Tuning a minibinder against a Sel1 repeat protein

The starting design is a 74-residue minibinder that lays a set of beta strands across the helices of a Sel1 repeat family protein from Tahibacter. Every structure and binding outcome here is computed, with none measured.

Target: MLEETLFNAADAAYDAADYATAFRLFTQCAELGESAAMSRLALMCDLGHGVPIDIEAAVAWDLKAIEAGCTSSMFNLAVTFRRCGQIRSSRLWFERALDAGHGEAAIELAKLYSVSDREADTAIAYLRRALEFDDLIDDDRAEAQELLARDPRDW

Starting binder: MKEIEIFVVDDLLYVVTEDGLRVSPLEDVELSVGDSLTIVYDADEEELTLTFADGSTLTRTTSDFTRIVVTVEE

Computed backbone of the complex, before any changes:
Amino acid sequence: MLEETLFNAADAAYDAADYATAFRLFTQCAELGESAAMSRLALMCDLGHGVPIDIEAAVAWDLKAIEAGCTSSMFNLAVTFRRCGQIRSSRLWFERALDAGHGEAAIELAKLYSVSDREADTAIAYLRRALEFDDLIDDDRAEAQELLARDPRDW
Amino acid sequence: MKEIEIFVVDDLLYVVTEDGLRVSPLEDVELSVGDSLTIVYDADEEELTLTFADGSTLTRTTSDFTRIVVTVEE
């Protein structure tokens, strides 16, 4: 069976909250070298879907996905490090994701910088950068515009 | 100053810099990051040794998952 068919079955299982099936099928895809499946496994480990929460496994899968060309795993790593309280590493990985073309990372960077009054201008600049991405999805664009209309101290 | 992240995960060594991600098999290896840092893995001792530009060192025993973050000049 082709990797794409197996991947779509894994996605369908995940959408149905059949996490045990999704984890098994994504693992099979990842063993065939599918980098997007590695990224999915990382997210499942980070969230505890189909397996207990395992941050080290999540990082390992994201690194493998990035090596295999899945740059969305840079965003995933940044979220994982933020959850772990590793804020400096989180910023670095969001910046790498942004440089790879993931405009949603700029919104997350703005939020990280908004916790300090001294960095409010940096936070605003990141929101403006996010809005420069033509492929930013509507929900993210609306979020960035809404945040820009408000004082960063109220975000 | 810049940050370098080093991961040992299973049988792979990852070195992450602002220029990207470098990957090496986890065996006896020596890697340089510019003039700022030398990374040596000793497979028999299962140890990473980081040597900085000033000659100082950091040695860390590794496991199935090891993460080290260091700050270097340049």

The binder's Phe7, Val9, Tyr14 and Phe65 cover a largely hydrophobic target patch around Val59, Ala60, Leu63 and Phe81. Nearby, binder Val16 rests on target Trp93 and Arg96, while binder Glu3 and Glu5 pair with target arginines.

The first variant changes glutamate 5 to tyrosine. The glutamate packs against and hydrogen-bonds to target Trp93, and forms a salt bridge with Arg96. My read is a probable loss in affinity. No reliable pose emerges, perhaps because a bulky, neutral ring cannot reproduce the carboxylate's polar contacts.

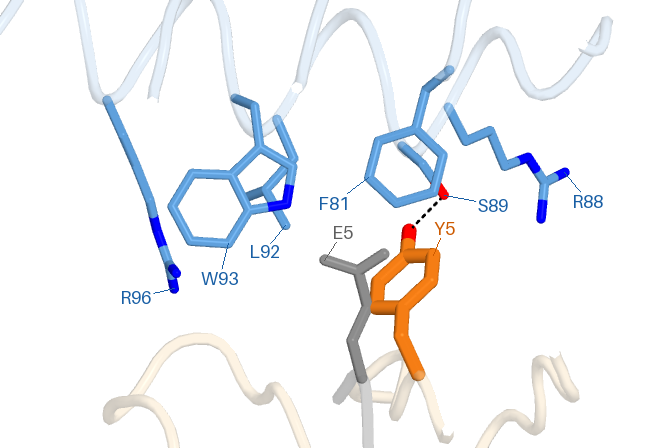
Glutamate 5 to tyrosine near target Trp93 and Arg96, with the old side chain gray, the new one orange and target residues blue. Throughout, dashed lines are the polar contacts of just the one model drawn; the discussion ignores those that don't recur across predictions.

Next come glutamate 3 to tyrosine and leucine 21 to glutamate. Glu3 forms a salt bridge with target Arg88, and Leu21 grazes Leu63, Ile66 and Glu67. The pair appears to compromise predicted binding, leaving the placement uncertain. Either the lost charge pair or a new acid near target Glu67 could be responsible.

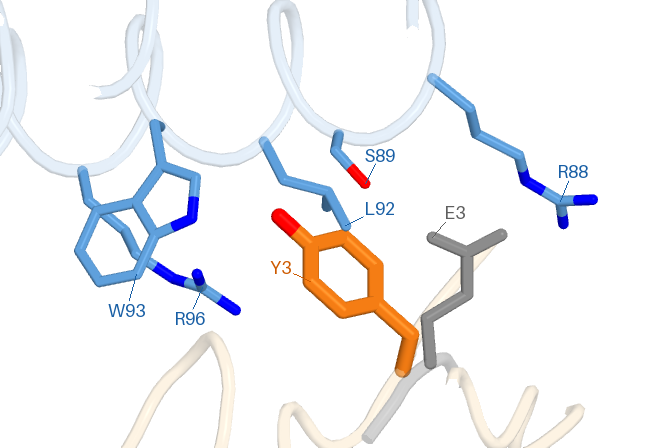
Glutamate 3 to tyrosine, overlaid on the earlier pose near target Arg88.

Another variant combines glutamate 5 to isoleucine, leucine 21 to isoleucine and arginine 67 to alanine. The binder's Arg67 lies against target Phe81 and hydrogen-bonds to Ser89. The model says binding likely diminishes, and offers no trustworthy pose. Removing two hydrogen-bonding side chains is a plausible cause.

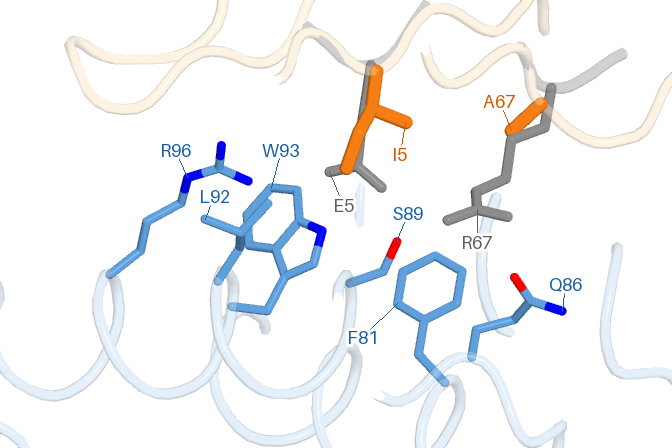
Glutamate 5 to isoleucine and arginine 67 to alanine, overlaid on the earlier pose near target Phe81, Ser89 and Trp93.

Leucine 12 to lysine replaces a second-strand residue that only brushes target Glu67. The predicted interface is far better, making this the best design so far. Lysine packs against Glu67 and forms a salt bridge, while binder Tyr14 gains packing and a hydrogen bond there too. Complementary charge probably secures this edge.

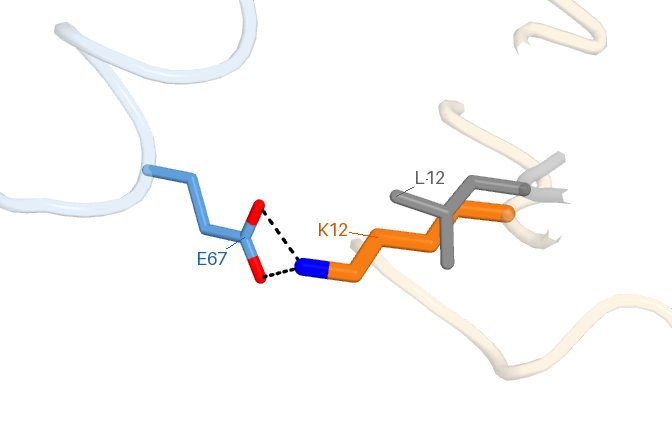
Leucine 12 to lysine beside target Glu67.

With Lys12 in place, leucine 21 to tyrosine alters a residue now resting on target Ile66 and Glu67. The computed verdict is strongly unfavorable. Tyrosine finds no lasting contact, and binder Tyr14 and Val23 lose their packing on Glu67, suggesting the ring is too bulky here.

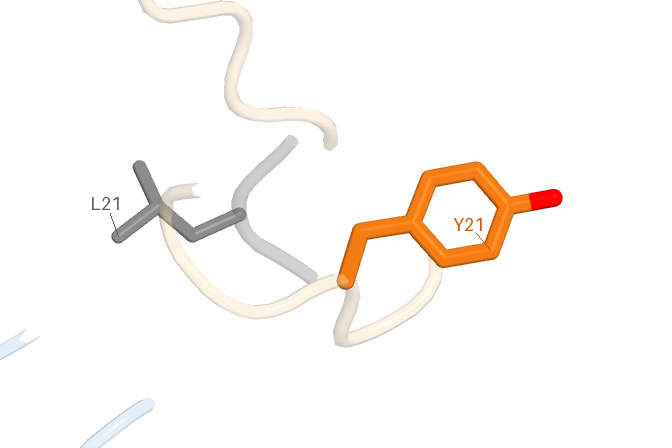
Leucine 21 to tyrosine, with the old binder overlaid on the new pose and no target residue close enough to draw.

Glutamate 18 to aspartate shortens a loop residue that skims target Arg96. I read this as probably no real change in affinity, and it is not kept. Aspartate only grazes Leu92 and Arg96. Binder Glu5 trades its Arg96 salt bridge for a hydrogen bond to Ser89, one of several shifts that may cancel out.

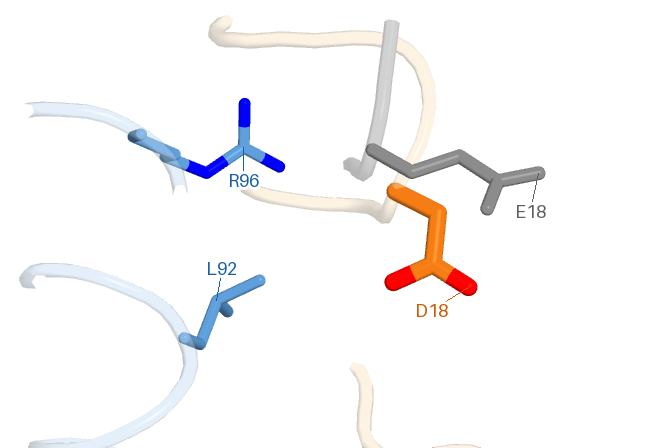
Glutamate 18 to aspartate near target Leu92 and Arg96.

Glutamate 18 to aspartate then returns alongside arginine 67 to glutamine. The arginine touches target Phe81 and hydrogen-bonds to Gln86 and Ser89. Modelled binding appears to improve, and both mutations carry forward. Glutamine keeps the Phe81 and Ser89 contacts, and binder Val69 settles against Arg88. Since aspartate alone was neutral, glutamine likely matters more, perhaps by removing positive charge near the target's arginines.

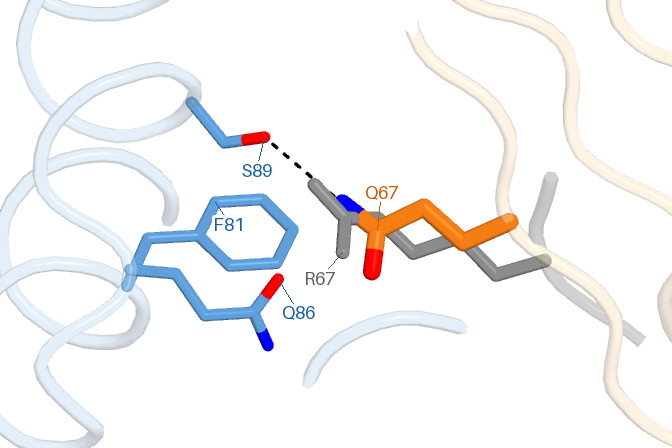
Arginine 67 to glutamine beside target Phe81, Gln86 and Ser89.

Leucine 31 to glutamate changes a fourth-strand residue with no regular target contact. According to the model, it likely enhances binding, so it stays. Glutamate makes no steady contact either, and binder Val9 slips off target Ala60, so the contacts do not explain the gain.

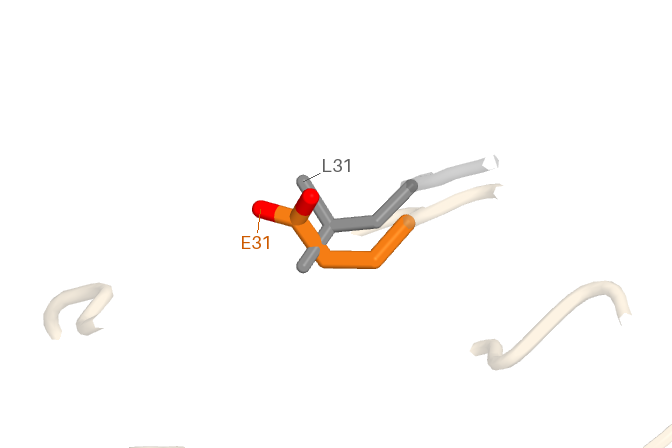
Leucine 31 to glutamate, with no target residue close enough to draw.

Glycine 34 to proline alters a loop that also sits clear of the target. The predicted interface is worse than that of the best design so far. Proline stays out of contact, and binder Val9 actually regains target Ala60. My guess is that its rigid ring strains the loop.

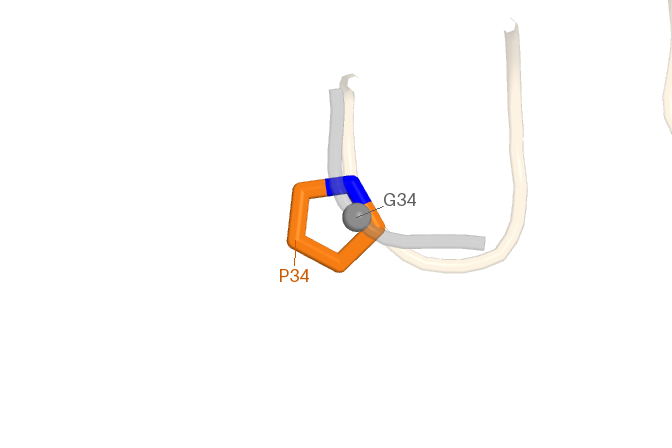
Glycine 34 to proline, with no target residue close enough to draw.

The next variant makes three mutations: phenylalanine 7 to leucine, threonine 17 to serine and arginine 22 to valine. Phe7 covers target Val59, Leu63 and Phe81, Thr17 grazes Arg96, and Arg22 has no steady partner. The computed verdict is favorable, and all three are kept. Leu7 retains only Leu63, but binder Val9 now reaches Ala60 and Leu63, Tyr14 packs on Glu67 again, and Ser17's backbone hydrogen-bonds to Arg96. The sheet may be seating better, though no single mutation can claim the credit.

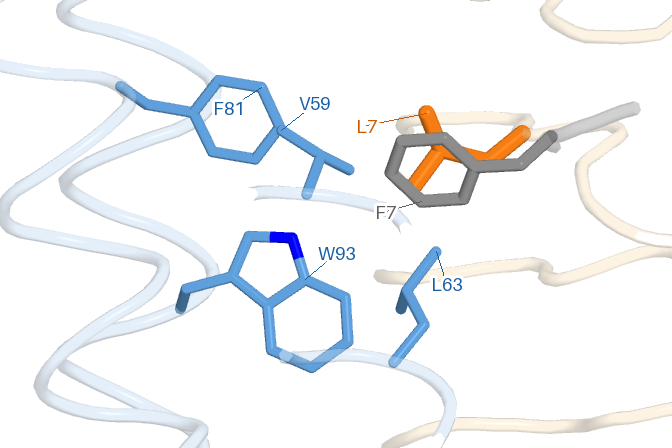
Phenylalanine 7 to leucine near target Val59, Leu63, Phe81 and Trp93.

Phenylalanine 65 to methionine swaps out a ring lying on target Glu56 and Val59. I read the prediction as a large loss in affinity. Methionine touches the same residues, but binder Asp18 loses a salt bridge it has formed with target Arg91. A flexible chain may brace the binder less well than a flat ring.

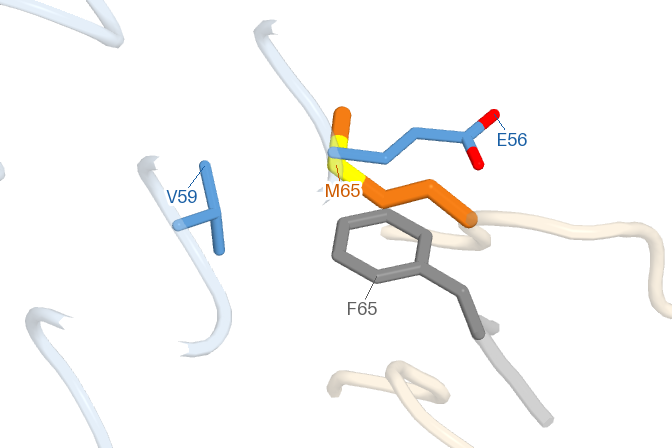
Phenylalanine 65 to methionine beside target Glu56 and Val59.

Tyrosine 14 to histidine and phenylalanine 65 to histidine are tried together. Tyr14 spans target Leu63 and Glu67, and Phe65 still covers Glu56 and Val59. Predicted binding appears badly compromised, with no dependable pose. Smaller, more polar rings probably suit these hydrophobic contacts poorly.

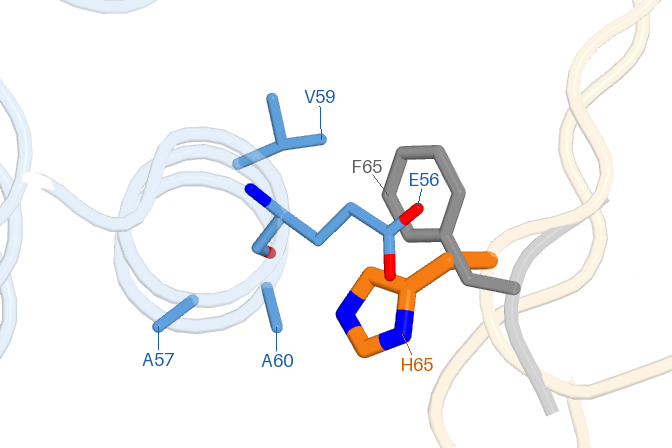
Phenylalanine 65 to histidine, overlaid on the earlier pose near target Glu56 and Val59.

Then come glutamate 5 to arginine, glycine 20 to arginine and valine 70 to asparagine. Glu5 hydrogen-bonds to target Ser89 and Trp93, while Gly20 and Val70 just brush Arg96 and Arg88, respectively. The model says binding likely falls sharply, and it cannot place the binder reliably. Repulsion from the target's arginines is a reasonable suspect.

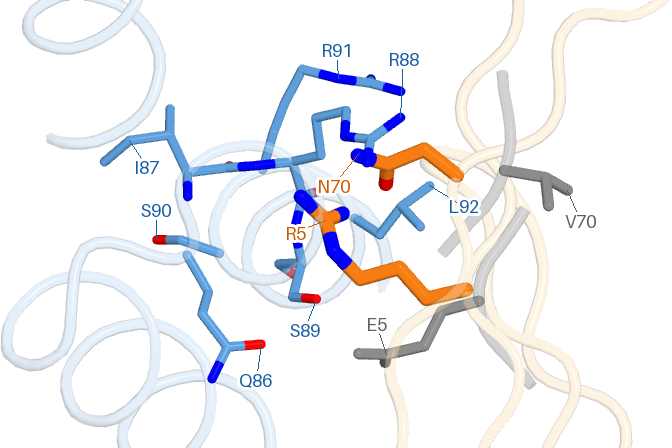
Glutamate 5 to arginine and valine 70 to asparagine, overlaid on the earlier pose near target Arg88, Ser89 and Arg91.

Glycine 20 to aspartate puts an acid at that glancing contact with target Arg96. The predicted interface is worse than in the best design so far. Asp20 makes a backbone hydrogen bond to Arg96, but binder Val16 loses its packing there and Asp18 loses its bridge to Arg91. The added side chain may disturb the neighboring turn.

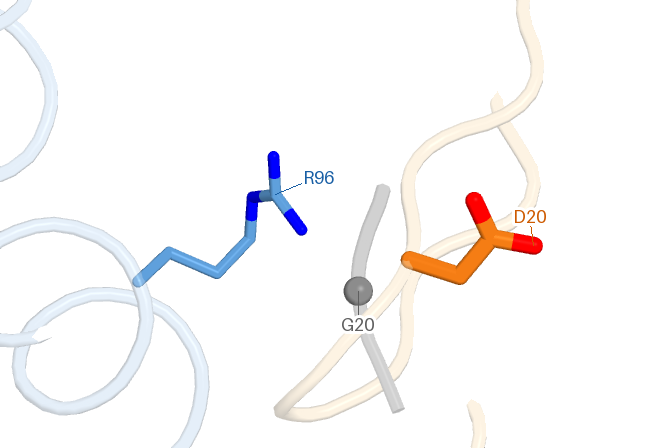
Glycine 20 to aspartate beside target Arg96.

Tyrosine 14 to glutamine replaces the ring spanning target Leu63 and Glu67. The computed verdict is strongly unfavorable, and no convincing pose remains. Glutamine can hydrogen-bond, so the missing ingredient is probably tyrosine's broad packing surface.

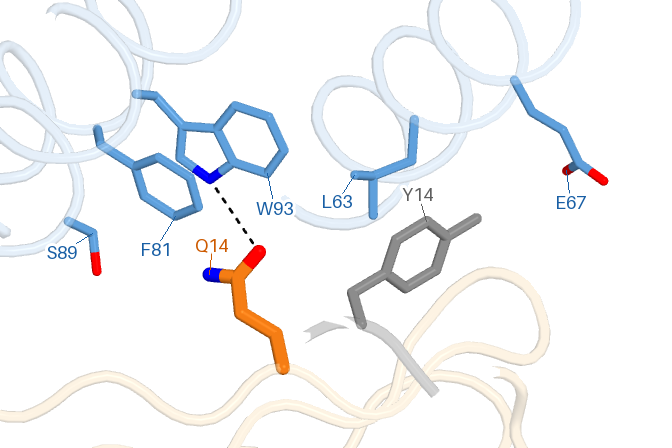
Tyrosine 14 to glutamine near target Leu63 and Glu67.

Valine 16 to isoleucine adds one carbon against target Trp93 and Arg96. My read is that predicted affinity hardly changes, so valine stays. Isoleucine makes the same contacts, suggesting the extra bulk fits but adds little.

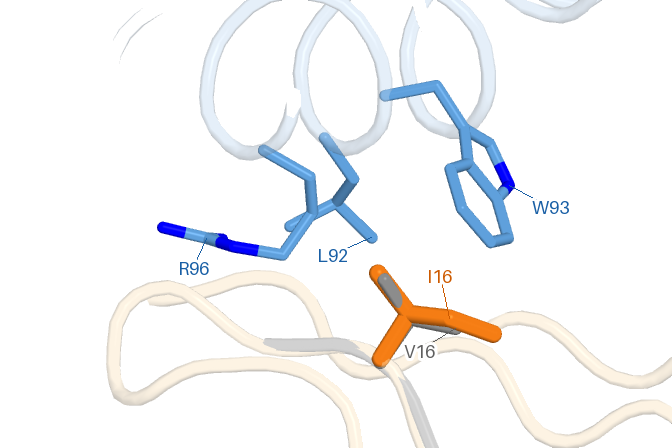
Valine 16 to isoleucine beside target Trp93 and Arg96.

Glutamate 3 to tryptophan arrives with valine 23 to arginine and valine 69 to serine. Glu3 now lies on target Arg88 and Leu92 and pairs with Arg91, Val23 skims Glu67, and Val69 rests on Arg88. Modelled binding appears to suffer greatly. Tryptophan keeps the packing but not the salt bridge, Arg23 only grazes Ile66 and Glu67, and Ser69 loses contact. Both losses could contribute.

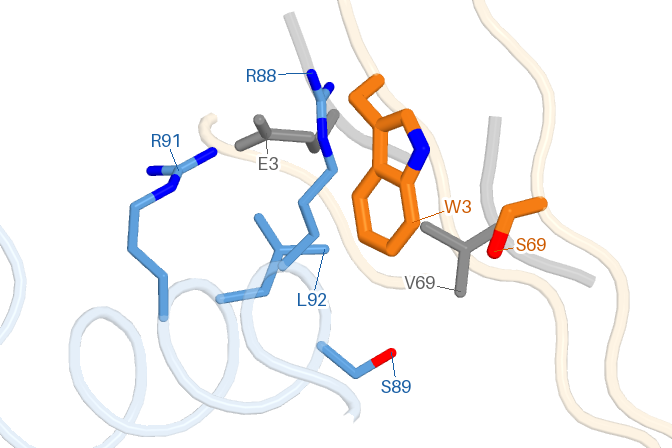
Glutamate 3 to tryptophan and valine 69 to serine near target Arg88, Arg91 and Leu92.

Another variant joins glycine 20 to aspartate, leucine 21 to alanine and glutamine 67 to arginine. Gly20 borders target Arg96, Leu21 now rests on Trp93, and Gln67 hydrogen-bonds to Gln86 and Ser89. The model says binding likely drops steeply, with no credible pose. Asp20 was already unfavorable alone, and trimming leucine and restoring the positive charge may compound that.

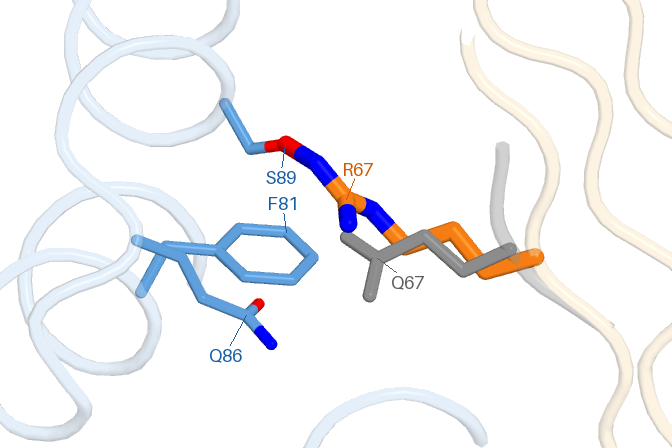
Glutamine 67 to arginine beside target Phe81, Gln86 and Ser89.

The best design overall carries Leu7, Lys12, Ser17, Asp18, Val22, Glu31 and Gln67. It has a confidently modelled interface and is predicted to bind far better than the start.

Final binder: MKEIEILVVDDKLYVVSDDGLVVSPLEDVEESVGDSLTIVYDADEEELTLTFADGSTLTRTTSDFTQIVVTVEE

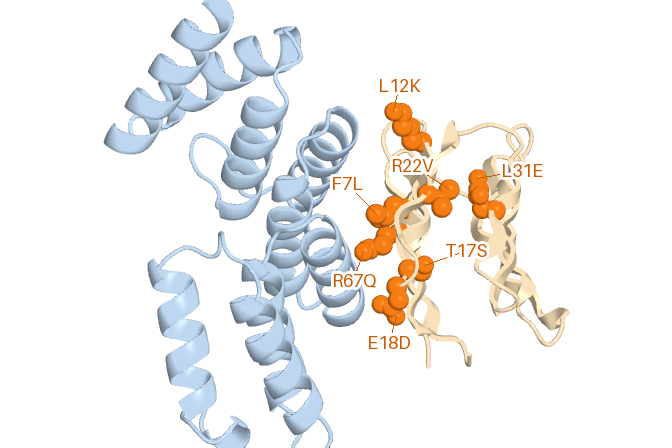
The final complex, with the target pale blue, the binder pale orange and the changed side chains as orange spheres.

For this target, the predictions favor a hydrophobic center with matched charges around it. Binder Leu7, Val9 and Tyr14 cover target Leu63, Phe65 lies over Val59, and Leu21 and a valine or isoleucine at 16 meet Trp93. The large rings at 14 and 65 look especially hard to replace. At one edge, the predictions favor lysine at 12 opposite target Glu67. At the other, they favor acids at 3 and 18 near target Arg91, with Glu5 and a neutral Gln67 hydrogen-bonding to Ser89. They argue against a bulky ring at 21, aspartate at 20 and proline at 34, and, less directly, against adding positive charge near the target's arginines.